The target is a chorismate mutase domain-containing protein from Agaricales.

Target sequence: MKFAAATIATSLIVMSVMSTPIRRDVNPALIPEFGVEAGVNPTPTGDCDGITGPNGSPILIPCTCPPDRDTFIQSLNTNVNAGFVVNNPSVPVSFPEDNSQASQLARIQTALVTLQNLNGPGIGCPAASTTFLAQQAAIQQGA

Starting minibinder sequence: MTPEERMRELIEEGIEHAERGEVEAAKAKMEAALEVQSEHGIRDKELYRLLNELIQAILQARQ

In silico complex, binder last:
């Protein structure tokens, strides 16, 4: 009586075209808004109105701040696909899409560091970044 | 002191507050630093980096 040993040939053929990764766009509805409109009341020196300060006057910010929304989203997509801020690779990112508090906070953090490093390591739009602190506080107080 | 030195001092004080978990004091220093920046048209690359560090420290202190 001869029992043939069944050899399980494991085929690990992954039919993946990896030479140019297909980038996945994050859901834009999950990307936090800046809370500040660009280009408001420009001065000749390139200053624009930002958030309203404690005395009721606008805090002046560079007119390039916040950045164009589509440019920001493209940078955020690049960082999320890489798993870190490509302009500052020591900064890891994630963009989970569920509605847990932890995931909402992770999205705020990723938006913040994307903006803070948009023009190089630590070179971003700090005045527009402050609205993300308010959004974070609202999430943590989440009714 | 120069406006840039004042802005740096406010940011550094804000970071110290955030590291102690004093979130509202850190926010007050951040707002004061932004007012100095706005009033004087400051666009110093190093001060922007420090201000971004303060914003990040406040965010971490709330978590």
């Amino acid at each position: 009586m001869k029992f043939a040993a069944a050899t399980i040939a494991t085929s690990l053929i992954v039919m993946s075209v990896m030479s140019t990764p297909i980038r996945r766009d994050v859901n834009p509805a999950l990307i936090p808004e800046f809370g500040v409109e660009a280009g408001v009341n420009p001065t000749p020196t390139g200053d624009c109105d930002g958030i309203t300060g404690p005395n009721g006057s606008p805090i002046l910010i560079p007119c390039t701040c916040p950045p164009d929304r589509d440019t920001f989203i493209q940078s955020l997509n690049t960082n999320v696909n890489a798993g870190f801020v490509v302009n500052n690779p020591s900064v890891p990112v994630s963009f989970p899409e569920d509605n847990s508090q932890a995931s909402q906070l992770a999205r705020i953090q990723t938006a913040l560091v994307t903006l803070q490093n948009l023009n190089g390591p630590g070179i971003g739009c700090p005045a527009a970044s402050t609205t993300f602190l308010a959004q974070q506080a609202a999430i943590q107080q989440g009714a | 002191m120069t406006p840039e030195e004042r802005m740096r001092e406010l940011i550094e004080e804000g970071i110290e507050h955030a590291e102690r978990g004093e979130v509202e004091a850190a926010k007050a220093k951040m707002e004061a630093a932004l007012e100095v920046q706005s009033e004087h048209g400051i666009r110093d690359k190093e001060l922007y980096r420090l201000l971004n560090e303060l914003i990040q420290a406040i965010l971490q202190a709330r978590q």

All structures and binding effects described here are computational predictions, not measurements.

## Design 1: Y48E+L59M

Within the binder, the Y48E+L59M change greatly increases predicted affinity for the target. Both edits lie in helix 3. Y48 rests only on target P126, whereas E48 also reaches I123 and hydrogen-bonds to the G124 backbone. M59 keeps the leucine's contacts with target L112, L133 and Q136 and extends to I108, Q109 and F132. Better loop anchoring and fuller hydrophobic packing could each contribute. This design becomes the current lead.

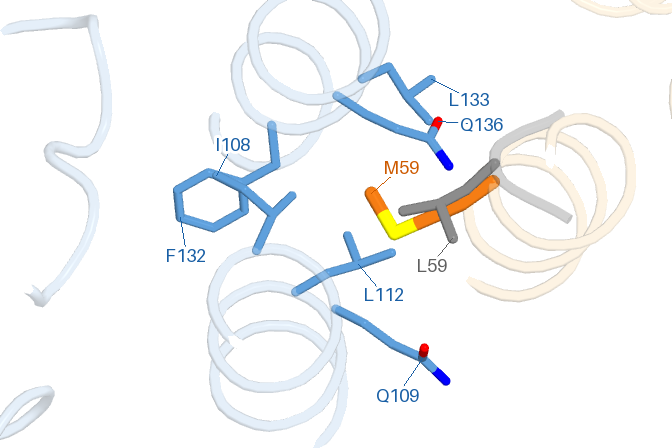
L59M beside target I108, L112, F132 and L133, with the old side chain gray, the new one orange and target residues blue. Throughout, dashed lines are the polar contacts of just the one model drawn; the description keeps to bonds found in a majority of the models.

## Design 2: G41N+R62K

The G41N+R62K variant is predicted to bind less strongly than the current lead. In a binder loop, N41 only grazes target T45 and D47, where glycine has no steady contact. Late in helix 3, K62 loses the arginine's contacts with target L133, Q136 and Q140. Binder S38 also loses its hydrogen bond to target L60. Either edit could be responsible, and neither is kept.

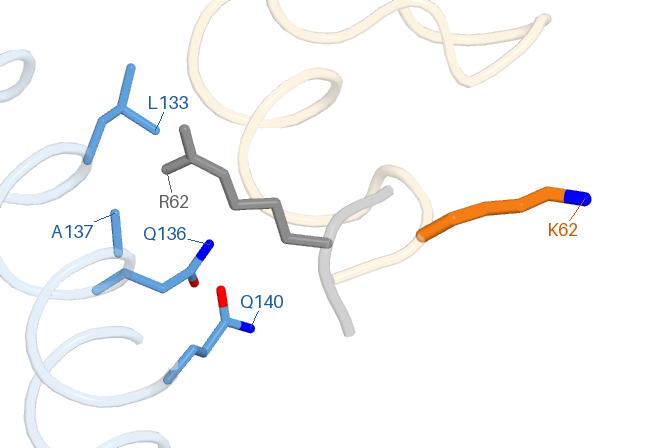
R62K with target L133, Q136, A137 and Q140.

## Design 3: N52V+M59S

Introducing N52V+M59S into the binder sharply lowers its modelled affinity. In helix 3, valine cannot reproduce the hydrogen bonds from N52 to the target backbone at G122 and G124. S59 bonds to target Q109 and Q136 but gives up the methionine's packing, probably leaving a hydrophobic patch underfilled. The current lead stands.

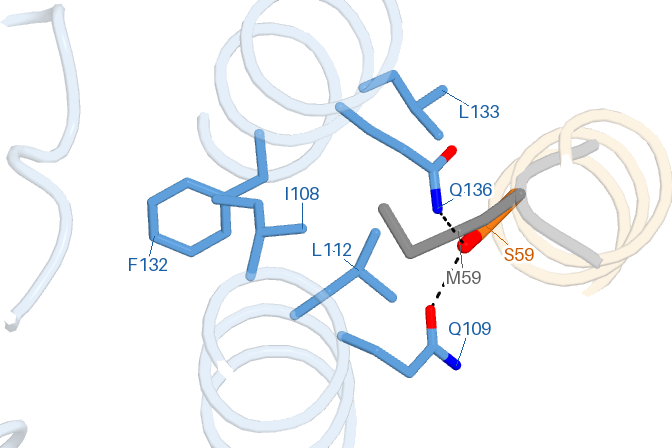
M59S with target I108, Q109, L112, L133 and Q136.

## Design 4: K45P+R62M

The K45P+R62M change decreases computed affinity and is not carried forward. At the start of helix 3, P45 only brushes target I123, against which the lysine packs, and binder E48 loses hold of I123 too. M62 lies against target L133, Q136 and A137 but lacks the arginine's hydrogen bond to L133. This design alone cannot separate the two effects.

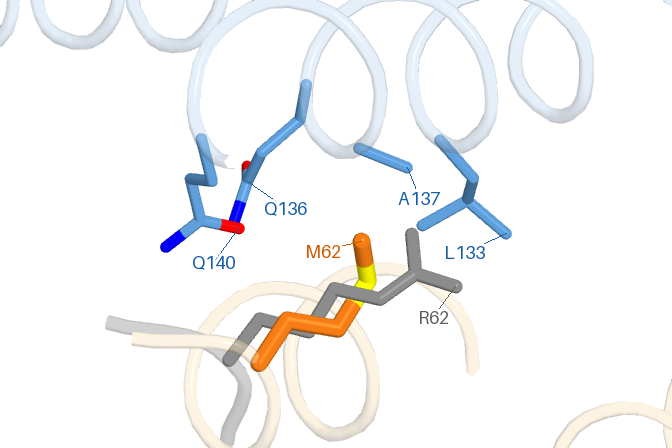
R62M with target L133, Q136, A137 and Q140.

## Design 5: N52S

The N52S variant is expected to bind about as strongly as the current lead. Serine still touches target Q116 but loses the asparagine's packing against P126 and its hydrogen bonds to Q116, G122 and G124. Binder E48 also loses its bond to target G124. The contacts do not explain why these losses cost so little. N52 is retained.

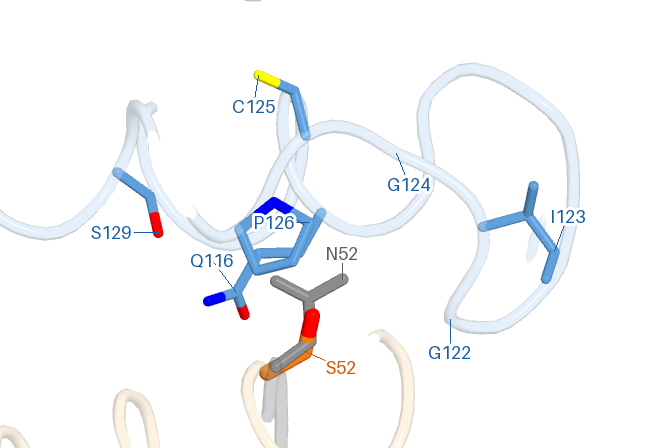
N52S with target Q116, G122, G124 and P126.

## Design 6: S38E+I58Y

Introducing S38E+I58Y greatly lowers predicted affinity, and both edits are dropped. In the current lead, S38 of helix 2 sits against target I59 and hydrogen-bonds to the L60 backbone, while I58 of helix 3 meets target L133. The variant cannot be placed reliably on the target, so its contacts are unknown. Crowding by either larger side chain is one possibility.

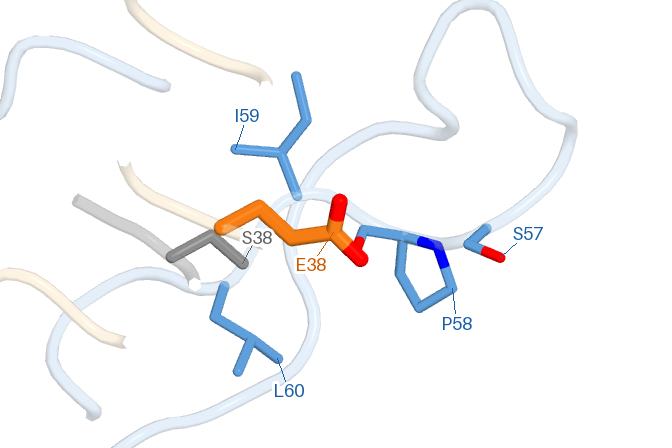
S38E with target S57, P58, I59 and L60.

## Design 7: Q56W

Within the binder, the Q56W change markedly increases modelled affinity. In the current lead, Q56 of helix 3 only skims target L112, V113 and Q116. Tryptophan settles against target Q109 and V113, and binder Q60 gains a hydrogen bond to that same Q109. The broad indole ring probably covers helical surface that glutamine leaves exposed. Q56W joins Y48E+L59M in the current lead.

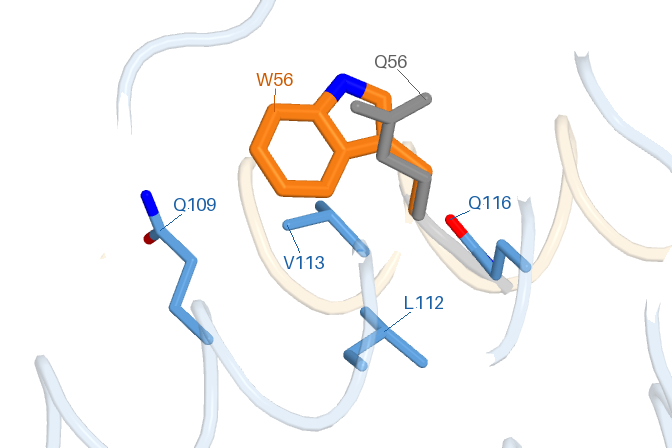
Q56W with target Q109, L112, V113 and Q116.

## Design 8: S38A+L51V

The S38A+L51V variant is computed to bind less strongly than the current lead. Lacking a hydroxyl, A38 loses the hydrogen bond to the target L60 backbone, along with most of the serine's packing. In helix 3, V51 still meets target P126, as leucine does. The contacts implicate S38A, although the edit is not tested alone. Neither is kept.

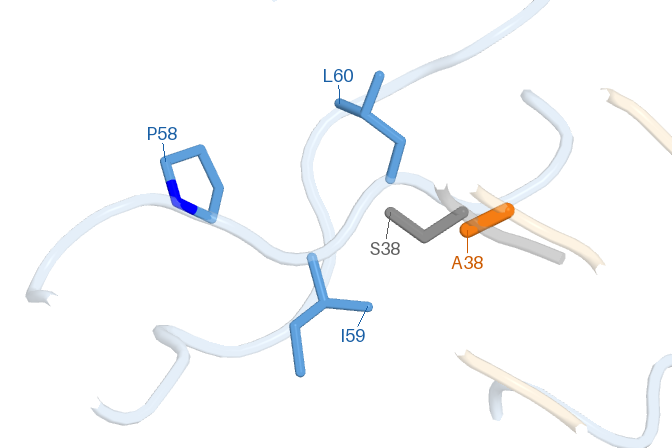
S38A with target P58, I59 and L60.

## Design 9: M59F

Introducing M59F into the binder raises its predicted affinity. Phenylalanine keeps the contacts with target Q109, L112, L133 and Q136 and reaches I108, which methionine no longer does in the W56 background. Binder W56 gains target L112, although binder Q60 loses its hydrogen bond. A rigid aromatic ring plausibly fills this largely hydrophobic site better. The current lead now carries Y48E+Q56W+L59F relative to the start.

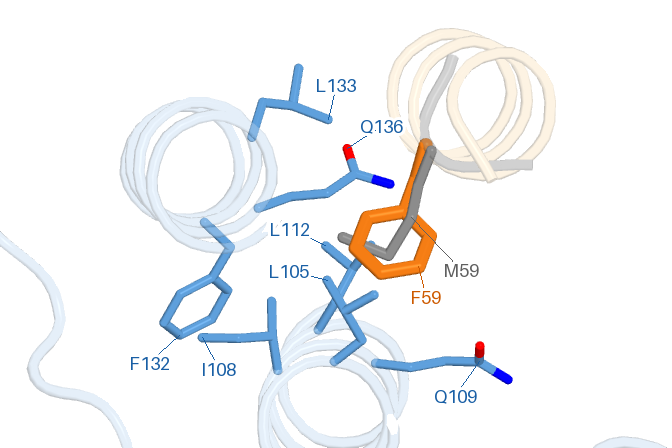
M59F with target I108, Q109, L112, L133 and Q136.

## Design 10: E48L+Q60E

The E48L+Q60E change greatly decreases computed affinity and is discarded. L48 keeps target P126 but loses the glutamate's contact with I123 and its hydrogen bonds to the G124 and C125 backbone. Binder K45 and N52 also lose contacts with this loop. In helix 3, the faint contact between Q60 and target Q109 disappears with E60.

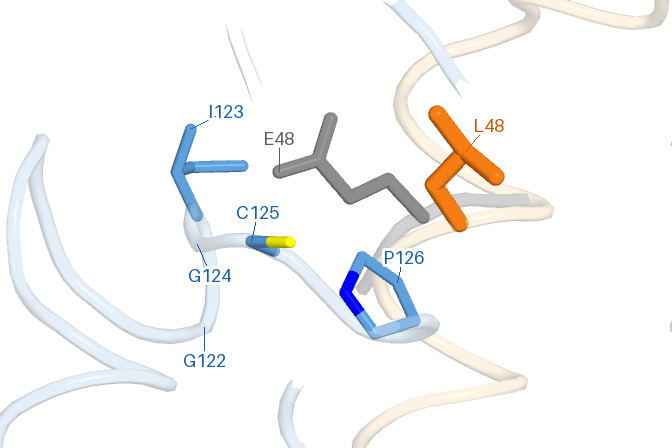
E48L with target I123, G124, C125 and P126.

## Design 11: L51F+R62L

The L51F+R62L variant is predicted to bind about as strongly as the current lead, which stays in place. F51 rests on target P126 just as leucine does, finding no new partner. L62 loses the hydrogen bond to target L133 but preserves the Q136 packing and the main-chain bond to Q140, neither of which seems to require arginine.

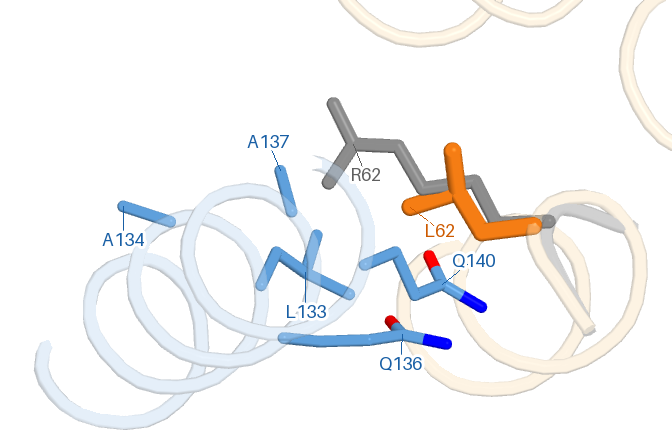
R62L with target L133, Q136 and Q140.

## Design 12: E48L

Introducing E48L alone lowers modelled affinity, so E48 stays. Leucine again touches only target P126. A carboxylate can accept hydrogen bonds from the backbone amides of target G124 and C125, whereas a hydrocarbon cannot, which probably explains the decline. The larger drop in design 10 suggests that Q60E adds a cost in that pairing.

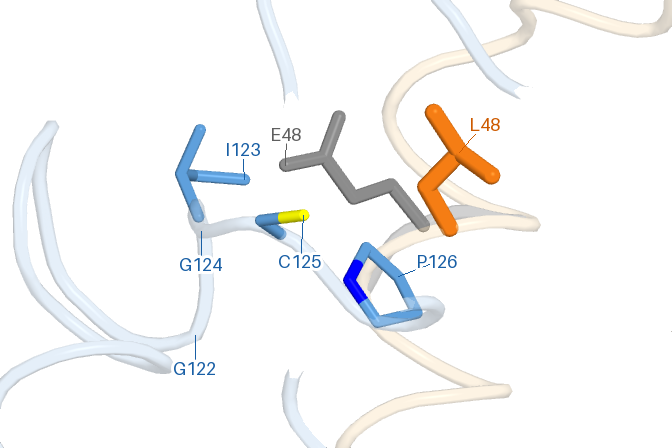
E48L beside the target stretch from G122 to P126.

## Design 13: R62M

Within the binder, the R62M change leaves predicted affinity essentially unaltered and is not adopted. Methionine gives up the hydrogen bond to target L133, keeps the Q136 and Q140 contacts, and adds A137. This tolerance points to K45P as the likelier liability in design 4, although the backgrounds differ.

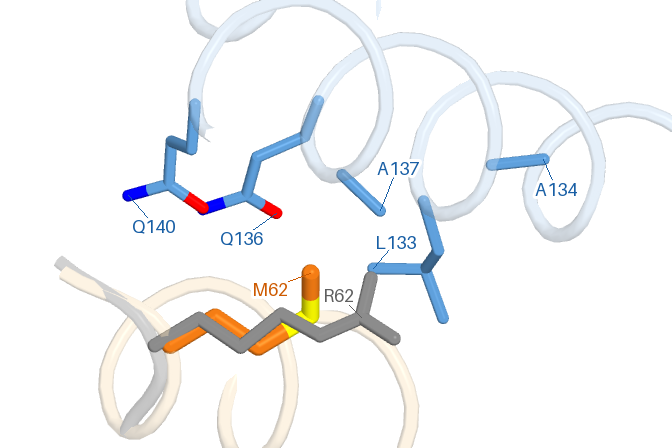
R62M with target L133, A134, Q136, A137 and Q140.

## Design 14: K45V

The K45V variant is expected to bind about as well as the current lead. Valine leans on target I123, as lysine does, suggesting that this contact depends on nonpolar carbon atoms more than on charge. K45 is retained.

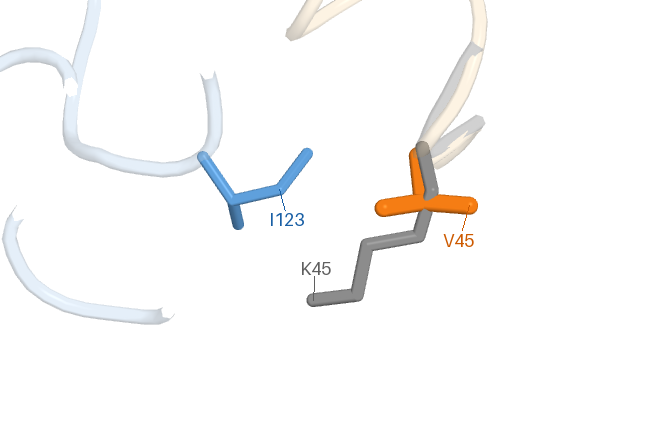
K45V with target I123.

## Design 15: N52L+R62Y

Introducing N52L+R62Y steeply lowers computed affinity, and neither edit is kept. L52 spreads over target G122, I123 and G124 without the asparagine's hydrogen bonds there, and binder K45 and E48 lose contacts with this loop. Y62 lies against target Q136, A137 and Q140 but forfeits the arginine's hydrogen bonds. Since serine is tolerated at binder position 52, nonpolar bulk may matter more there than lost bonds, though tyrosine could also be responsible.

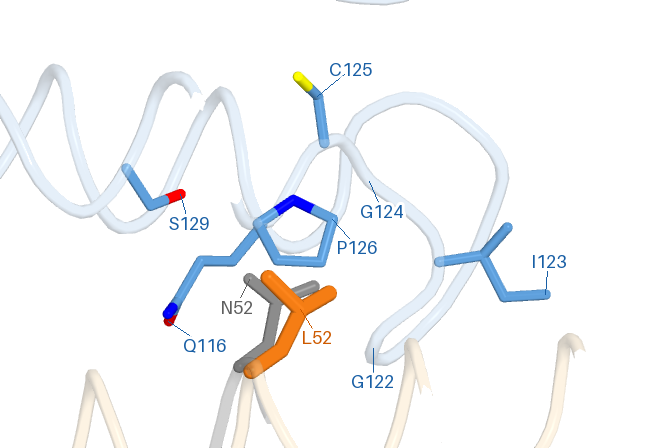
N52L with target Q116, G122, I123, G124 and P126.

## Design 16: R43K

The R43K change does not appreciably alter modelled affinity. In the binder loop before helix 3, lysine preserves the salt bridge to target D47 and the packing against P62, while the hydrogen bond to the target backbone moves from G46 to T45. Either positive side chain appears adequate, and the current lead is unchanged.

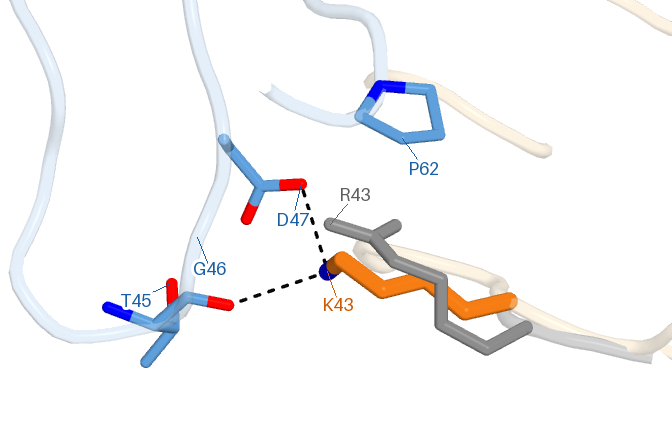
R43K with target T45, G46, D47 and P62.

## Final design and target preferences

The best design overall is design 9, carrying Y48E+Q56W+L59F. It is predicted to bind far more strongly than the start, through a confidently modelled interface.

Final sequence: MTPEERMRELIEEGIEHAERGEVEAAKAKMEAALEVQSEHGIRDKELERLLNELIWAIFQARQ

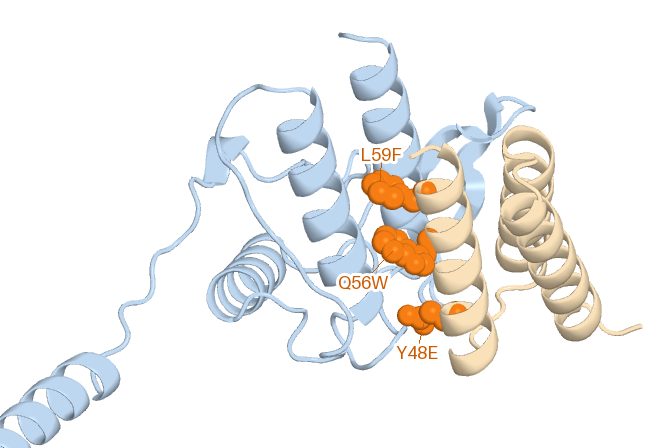
The final complex, with the target pale blue, the binder pale orange and side chains that differ from the start as orange spheres.

The predictions favor large hydrophobic side chains on binder helix 3 against the target helices: tryptophan at 56 over target Q109, L112 and V113, and phenylalanine at 59 among target I108, L112 and L133. Against exposed target backbone they favor polar partners, namely glutamate at binder position 48 for target G124 and C125 and, less certainly, serine at 38 for target L60. On the binder, position 52 accepts asparagine or serine, 43 arginine or lysine, and 45 lysine or valine. Position 62 takes methionine in place of arginine, or leucine when paired with L51F.

The clearest binder edit to avoid is E48L. Evidence from paired edits alone also cautions against serine at 59, valine or leucine at 52, alanine or glutamate at 38, proline at 45, glutamate at 60, tyrosine at 58 or 62, and G41N+R62K.